# Reshaping a minibinder against a myelin-associated glycoprotein-like protein

A loop tryptophan, with its broad aromatic face, stood out at this site on the myelin-associated glycoprotein-like protein of Ovalentaria.

Target sequence: MDSHLFITAPKKMEALSGSCLHIPCNFTAKPEDEFNSTRQTFGVWMKSDSRFAVNPNNVVFNSSGRVNKYPMNITGNLSQKNCSTLFSNLTTSHTDTYFFRVENWPYIATALCDPLQITVKDSPWSPSIHISAGDLKEKQSVSITCSALTPCPHSPPQLTWNLHPDSHSETEENTDGTFTTKLQQNITLSHTHDGYNISCSATYPVNGGRNKTAETQQTLSVSCK

Starting 63-residue minibinder: MIKEIIEKYSDNTAEAFKLIEKLIENVPITQEKLEKIFKENGFELSYDTKDELRELFKEVRGR

In silico complex, binder last:
């Protein structure tokens, strides 16, 4: 399969029903001289089948406004080849394979070799606990981090834990353009920490229902000196 | 019909391809002839558009 449009985006993404998904995306158009950033550029998302001509009804979004079947918005500057997209109001029926297409008349191309698999779940992901040292000893200062996937960075999960509450969570952009929300605390270990059960909960905002919570627990084992 | 296809092509490519599908179903036109008609009306089809036409002809003529 020959393709003249390519995207750089995660190949597989997960999202939560009732929430949004930020899709980091850049495209490369070939031949390079046929794409012209001074011309009007429309971004097009298609589902299931990459063959636009055979299945034009598979278009779910066109930034021209002609198709708005799915609640998507291209937030990136298409003239700068940024196809980053916000997919809002997700439901499990949005689970599918997606293909990106550029219309920069007379240049038109679909990224046939770069499918994006999106899975929309009804249940959130449990957060992860990370401790900066493997063997925990009394009087040692360690960093404890609770991390949660953040498919929707403008509505991030609220993290709570049973450690000191004076840290604020931060939502950070990962190298691939996706997001992670973290709580972090430095503590000096003592014998009172041996057997302590750290509990971290991630509560995800969702539309039209109760927020969804997932929890993880980890028991500390602290040895002498 | 061909005039309508040409009007839609630069404006609404999804609708243009739906009309092309109907044309192929009802007229024994070749892809080469259709491309020539586009060119005679001032439209040089992109390489990807020609591949899309090839797939559509294959799909319709293989029914």
């Amino acid at each position: 399969m020959d393709s003249h449009l390519f995207i750089t985006a995660p190949k597989k993404m997960e999202a939560l029903s009732g929430s949004c998904l930020h899709i980091p995306c850049n495209f490369t158009a070939k031949p390079e001289d046929e794409f012209n950033s001074t011309r009007q550029t429309f971004g097009v998302w298609m589902k299931s089948d990459s063959r636009f001509a055979v299945n034009p009804n598979n278009v779910v979004f066109n930034s021209s406004g002609r198709v708005n079947k799915y609640p998507m918005n291209i937030t990136g500057n298409l003239s700068q080849k940024n196809c980053s997209t916000l997919f809002s109001n997700l439901t499990t029926s949005h689970t599918d394979t997606y293909f990106f297409r550029v219309e920069n008349w007379p240049y038109i191309a679909t990224a046939l070799c770069d499918p994006l698999q999106i899975t929309v779940k009804d249940s959130p992901w449990s957060p992860s606990i990370h401790i900066s040292a493997g063997d925990l000893k009394e009087k040692q200062s360690v960093s404890i981090t609770c991390s949660a996937l953040t498919p929707c960075p403008h509505s991030p999960p609220q993290l709570t834990w049973n450690l000191h509450p004076d840290s604020h969570s931060e939502t950070e952009e990962n190298t691939d353009g996706t997001f992670t929300t973290k709580l972090q605390q430095n503590i000096t270990l003592s014998h009172t920490h041996d057997g302590y059960n750290i509990s971290c909960s991630a509560t995800y905002p969702v539309n039209g229902g109760r927020n969804k919570t997932a929890e993880t627990q980890q028991t500390l084992s602290v040895s002498c000196k | 019909m061909i005039k309508e296809i040409i009007e839609k092509y630069s404006d609404n490519t999804a609708e243009a391809f739906k009309l092309i599908e109907k044309l192929i179903e009802n007229v024994p036109i070749t892809q080469e002839k259709l491309e020539k008609i586009f060119k005679e009306n001032g439209f040089e089809l992109s390489y990807d558009t020609k591949d899309e036409l090839r797939e559509l002809f294959k799909e319709v003529r293989g029914r």

Every structure and effect on binding described here was computed, not measured. Each variant was built on the baseline, the best design up to that point, and all mutations were in the binder.

## 1. E55D

Glu55, in helix 4, only grazed the target's Arg51 and Val54. Swapped into the baseline, E55D severely impaired predicted binding. No reliable pose emerged, and such slight contacts did not explain the loss. The mutation was dropped.

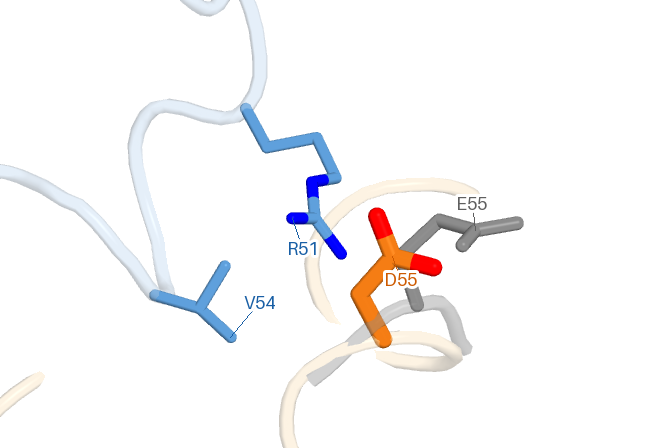
E55D, with the old side chain gray, the new one orange, and target Arg51 and Val54 blue. The close-ups each come from a single predicted structure, whose polar contacts are dashed; the discussion ignores those that don't recur across predictions.

## 2. E59F

Glu59, in helix 4, rested against target Val54. The E59F variant was predicted to bind about as strongly as the baseline. Phenylalanine kept that contact, apparently gaining little from being hydrophobic, while binder Lys18 lost its hydrogen bond to target Asn57. Glu59 stayed.

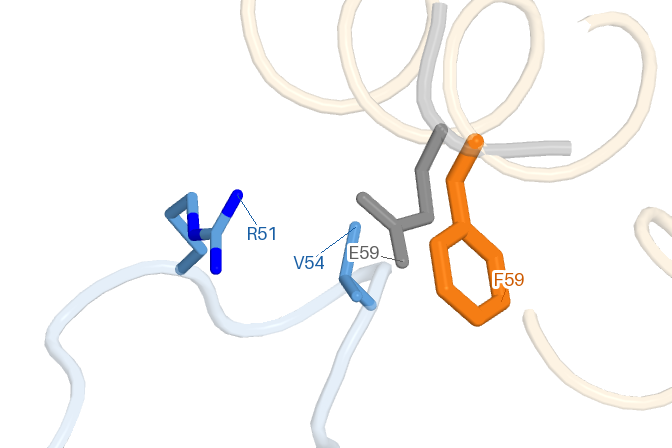
E59F beside target Arg51 and Val54.

## 3. D48G/E55D

In helix 4, Asp48 hydrogen-bonded to target His4 and touched Ala109, while Glu55 skimmed target Arg51 and Val54. With D48G/E55D, modelled binding rose, and both mutations were kept.

Gly48 only brushed target His4 and Ile108, and Asp55 settled against target Arg51. Binder Ser46 gained a hydrogen bond to the target's Pro106 backbone, and binder Tyr47 reached target Pro31 and Glu34. Removing a side chain may have let the helix reseat, accommodating an Asp55 that had been costly alone.

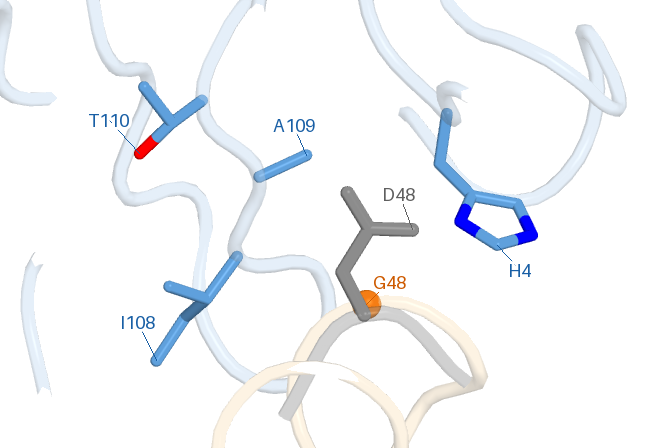
D48G near target His4, Ile108 and Ala109.

## 4. A14M/E52W

Ala14, in helix 2, lay against target Phe52, and Glu52, in helix 4, formed a salt bridge with target Arg101. Introducing A14M/E52W sharply weakened predicted binding, so the baseline stood. The binder could not be placed reliably. Crowding or the lost charge pair could have been responsible.

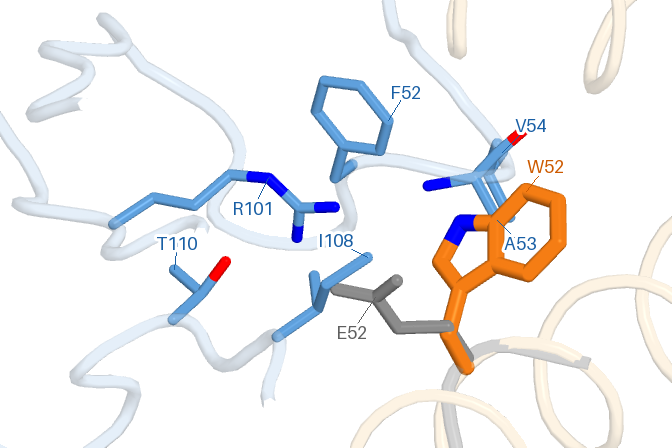
E52W laid onto the earlier pose, near target Phe52, Arg101 and Ile108.

## 5. L56I

Leu56, in helix 4, contacted target Ala53. The L56I variant was expected to bind more weakly than the baseline and was discarded. Isoleucine still met Ala53, but binder Tyr47 left target Glu34, and binder Glu59 lost a salt bridge to target Arg51. Branching nearer the backbone perhaps nudged the helix.

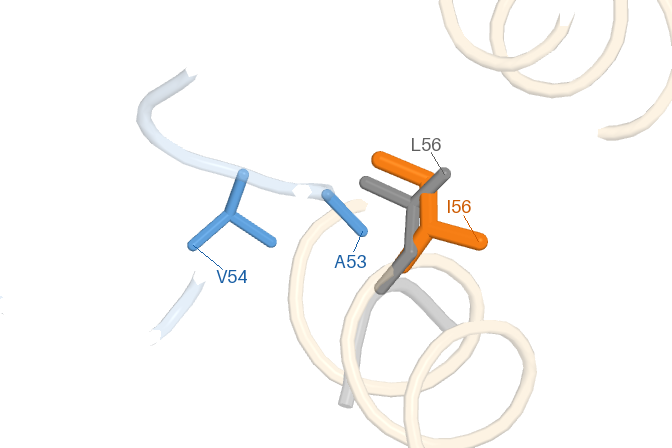
L56I beside target Ala53 and Val54.

## 6. F17W/E52K

Phe17, in helix 2, nestled against target Phe52 and Ala53, while binder Glu52 paired with target Arg101. With F17W/E52K, computed binding dropped steeply, and neither mutation was kept. The pose was unresolved. Lysine may have repelled the arginine, although the larger ring could also have interfered.

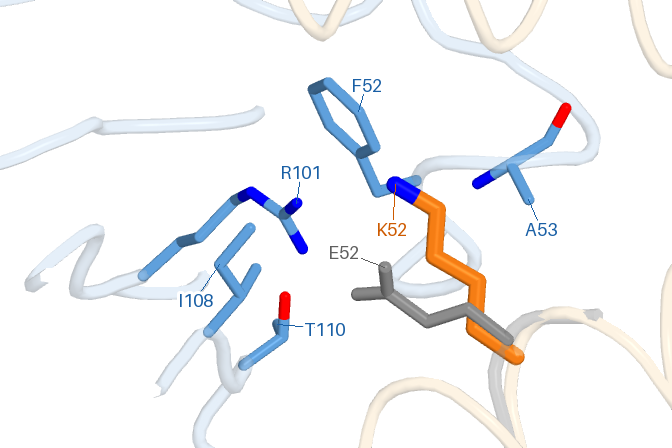
E52K superimposed on the earlier pose, near target Arg101 and Ile108.

## 7. T13D

Thr13, in helix 2, touched target Phe52 and hydrogen-bonded to target Glu103. Placed in the baseline, T13D greatly impaired predicted binding and was rejected. No dependable pose remained, plausibly because a hydrogen-bond donor had become a negative charge facing another carboxylate.

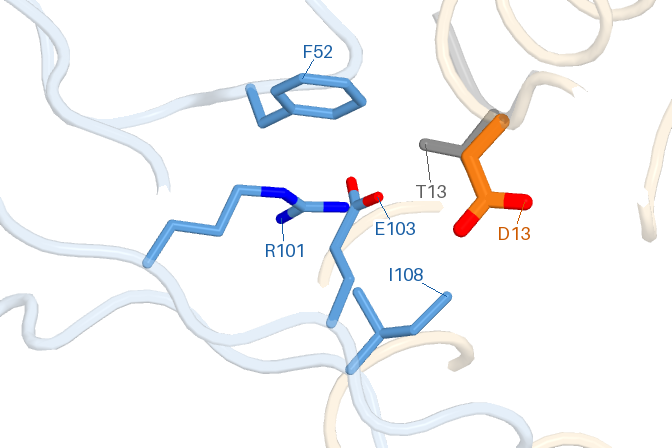
T13D laid onto the earlier pose, near target Phe52 and Glu103.

## 8. Y9F

Tyr9, in helix 1, leaned on the target's loop tryptophan, Trp105. The Y9F variant was predicted to bind more strongly and became the baseline. Phenylalanine preserved the contact, and binder Thr49 now met target Ile108. The ring apparently sufficed, and shedding its hydroxyl may have suited the largely nonpolar indole.

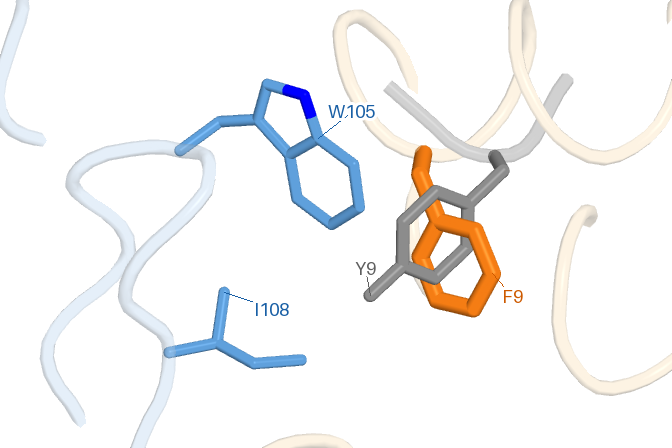
Y9F with target Trp105 and Ile108.

## 9. F9Y/T13I

Binder Phe9 touched target Trp105, while binder Thr13 contacted target Phe52 and hydrogen-bonded to Glu103. With F9Y/T13I, modelled binding fell sharply, leaving no trustworthy pose, and the baseline remained. Since Tyr9 had supported a pose before, isoleucine was the likely cause: it branches like threonine but lacks the hydroxyl.

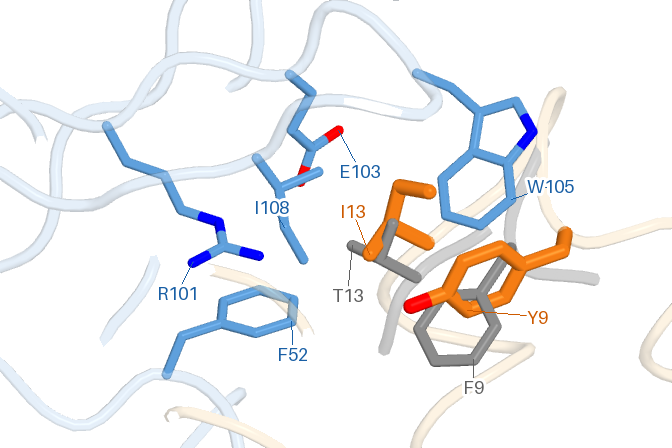
F9Y/T13I near target Phe52, Glu103 and Trp105.

## 10. F17I/E52R

Binder Phe17 sat among target Phe52, Ala53 and Ile108, and binder Glu52 still paired with target Arg101. Swapping in F17I/E52R badly impaired predicted binding, and the pair was abandoned. No convincing pose was found. Facing positive charges, loss of the flat ring, or both might explain this.

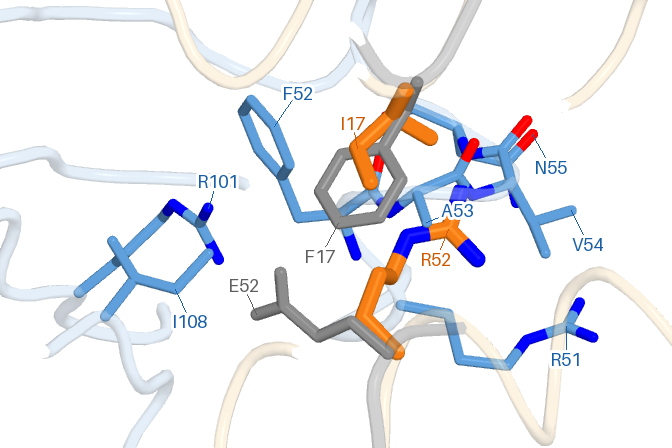
F17I/E52R overlaid on the earlier pose, near target Phe52, Ala53 and Arg101.

## 11. S10P/D11E

At the end of helix 1, Ser10 touched target Trp105, and Asp11 held target Arg66 through a backbone hydrogen bond and a salt bridge. The S10P/D11E variant was computed to bind more strongly and was carried forward.

Pro10 stayed against Trp105, which binder Thr13 now reached too. Glu11 kept the backbone bond without the salt bridge. Proline may have stiffened the turn, but neither mutation was tested alone.

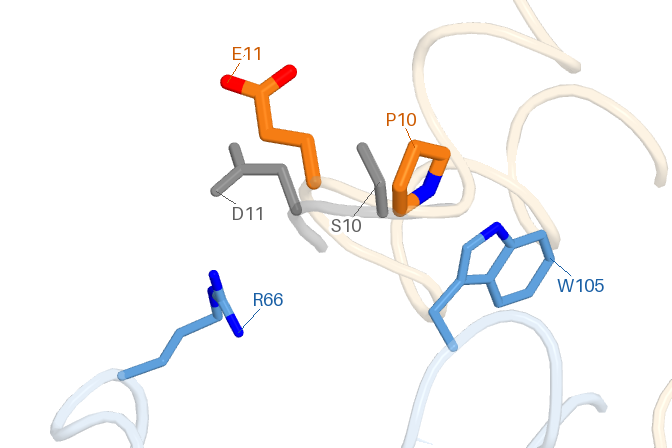
S10P/D11E with target Arg66 and Trp105.

## 12. F17W

Binder Phe17 occupied the target's hydrophobic patch of Phe52, Ala53 and Ile108. With F17W alone, predicted binding plunged, so phenylalanine stayed.

Tryptophan retained Phe52 and Ala53 but lost Ile108. Binder Glu11 traded its backbone bond to target Arg66 for a salt bridge, binder Asn12 shifted from Arg66 to Ile108, and binder Thr13 from Phe52 to Arg66. The bulkier ring probably displaced this whole stretch.

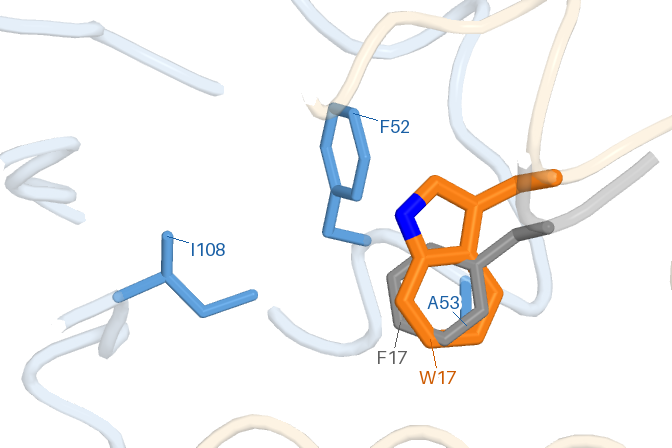
F17W among target Phe52, Ala53 and Ile108.

## 13. F43M/E52D

Phe43, in a binder loop, lay against target Trp105, and binder Glu52 bridged to target Arg101. Added to the baseline, F43M/E52D boosted predicted binding, and both were retained.

Met43 and Asp52 preserved those interactions, although binder Thr13 left target Phe52. Flexible methionine or the shorter acid may have fitted better, but the contacts did not reveal which.

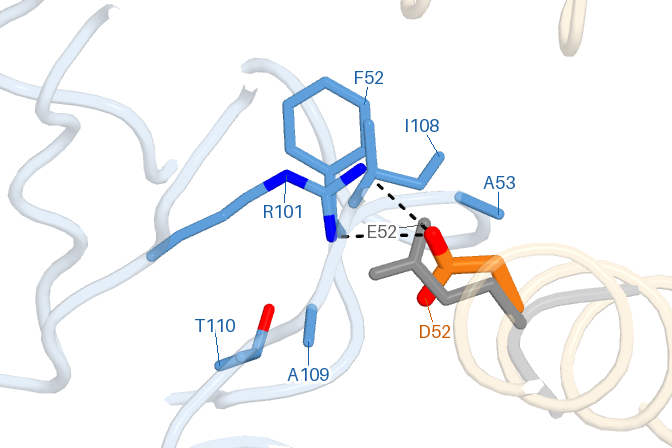
E52D near target Phe52, Arg101 and Ile108.

## 14. N12S/D51L

Asn12, in a binder loop, rested on target Arg66, and Asp51, in helix 4, hydrogen-bonded to target His4. The N12S/D51L variant was expected to bind more weakly and was set aside.

Serine scarcely reached Arg66, leucine met target Asp2 instead of bonding to His4, and binder Tyr47 lost target Pro31 and Glu34. Either the shortened side chain or a hydrophobe among polar neighbors could have hurt.

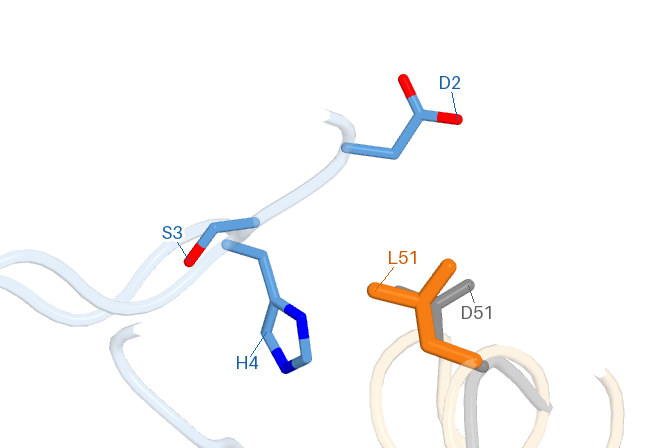
D51L beside target Asp2, Ser3 and His4.

## 15. F17Y/S46T

Binder Phe17 contacted target Phe52, Ala53 and Ile108, while Ser46, in a binder loop, hydrogen-bonded to the target's Pro106 backbone. With F17Y/S46T, modelled binding held roughly steady, and the baseline was unchanged.

Tyr17 lost only Ile108. Thr46 kept the hydrogen bond and added packing against target Glu34 and Pro106. The mutations may have been neutral individually or offset each other.

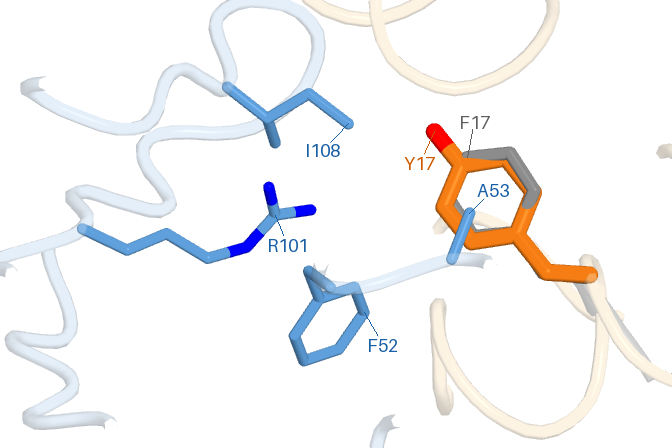
F17Y near target Phe52, Ala53 and Ile108.

## What the predictions favored

The best design came from variant 13 and carried Y9F/S10P/D11E/F43M/D48G/E52D/E55D. Its interface was confidently modelled, and its predicted binding far exceeded that of the starting design.

Final sequence: MIKEIIEKFPENTAEAFKLIEKLIENVPITQEKLEKIFKENGMELSYGTKDDLRDLFKEVRGR

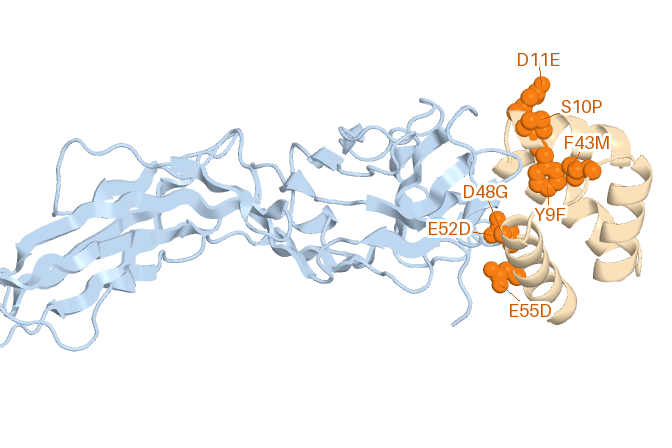
The final complex, with the target pale blue, the binder pale orange, and side chains differing from the start as orange spheres.

The predictions favored nonpolar side chains at binder positions 9, 10 and 43 around target Trp105, a single aromatic ring at 17 against target Phe52 and Ala53, and leucine at 56. The preferred polar anchors were threonine at 13 for target Glu103, an acid at 52 for target Arg101, and a backbone bond from 11 to target Arg66. The best design also kept a small hydroxyl residue at 46 and aspartate at 51 facing target His4, and paired Gly48 with Asp55.

On the binder, the predictions argued against tryptophan at 17, aspartate or isoleucine at 13, isoleucine at 56, and Asp55 without Gly48. Bulky or positive residues at 52 also fared poorly, though they were only tested alongside other mutations.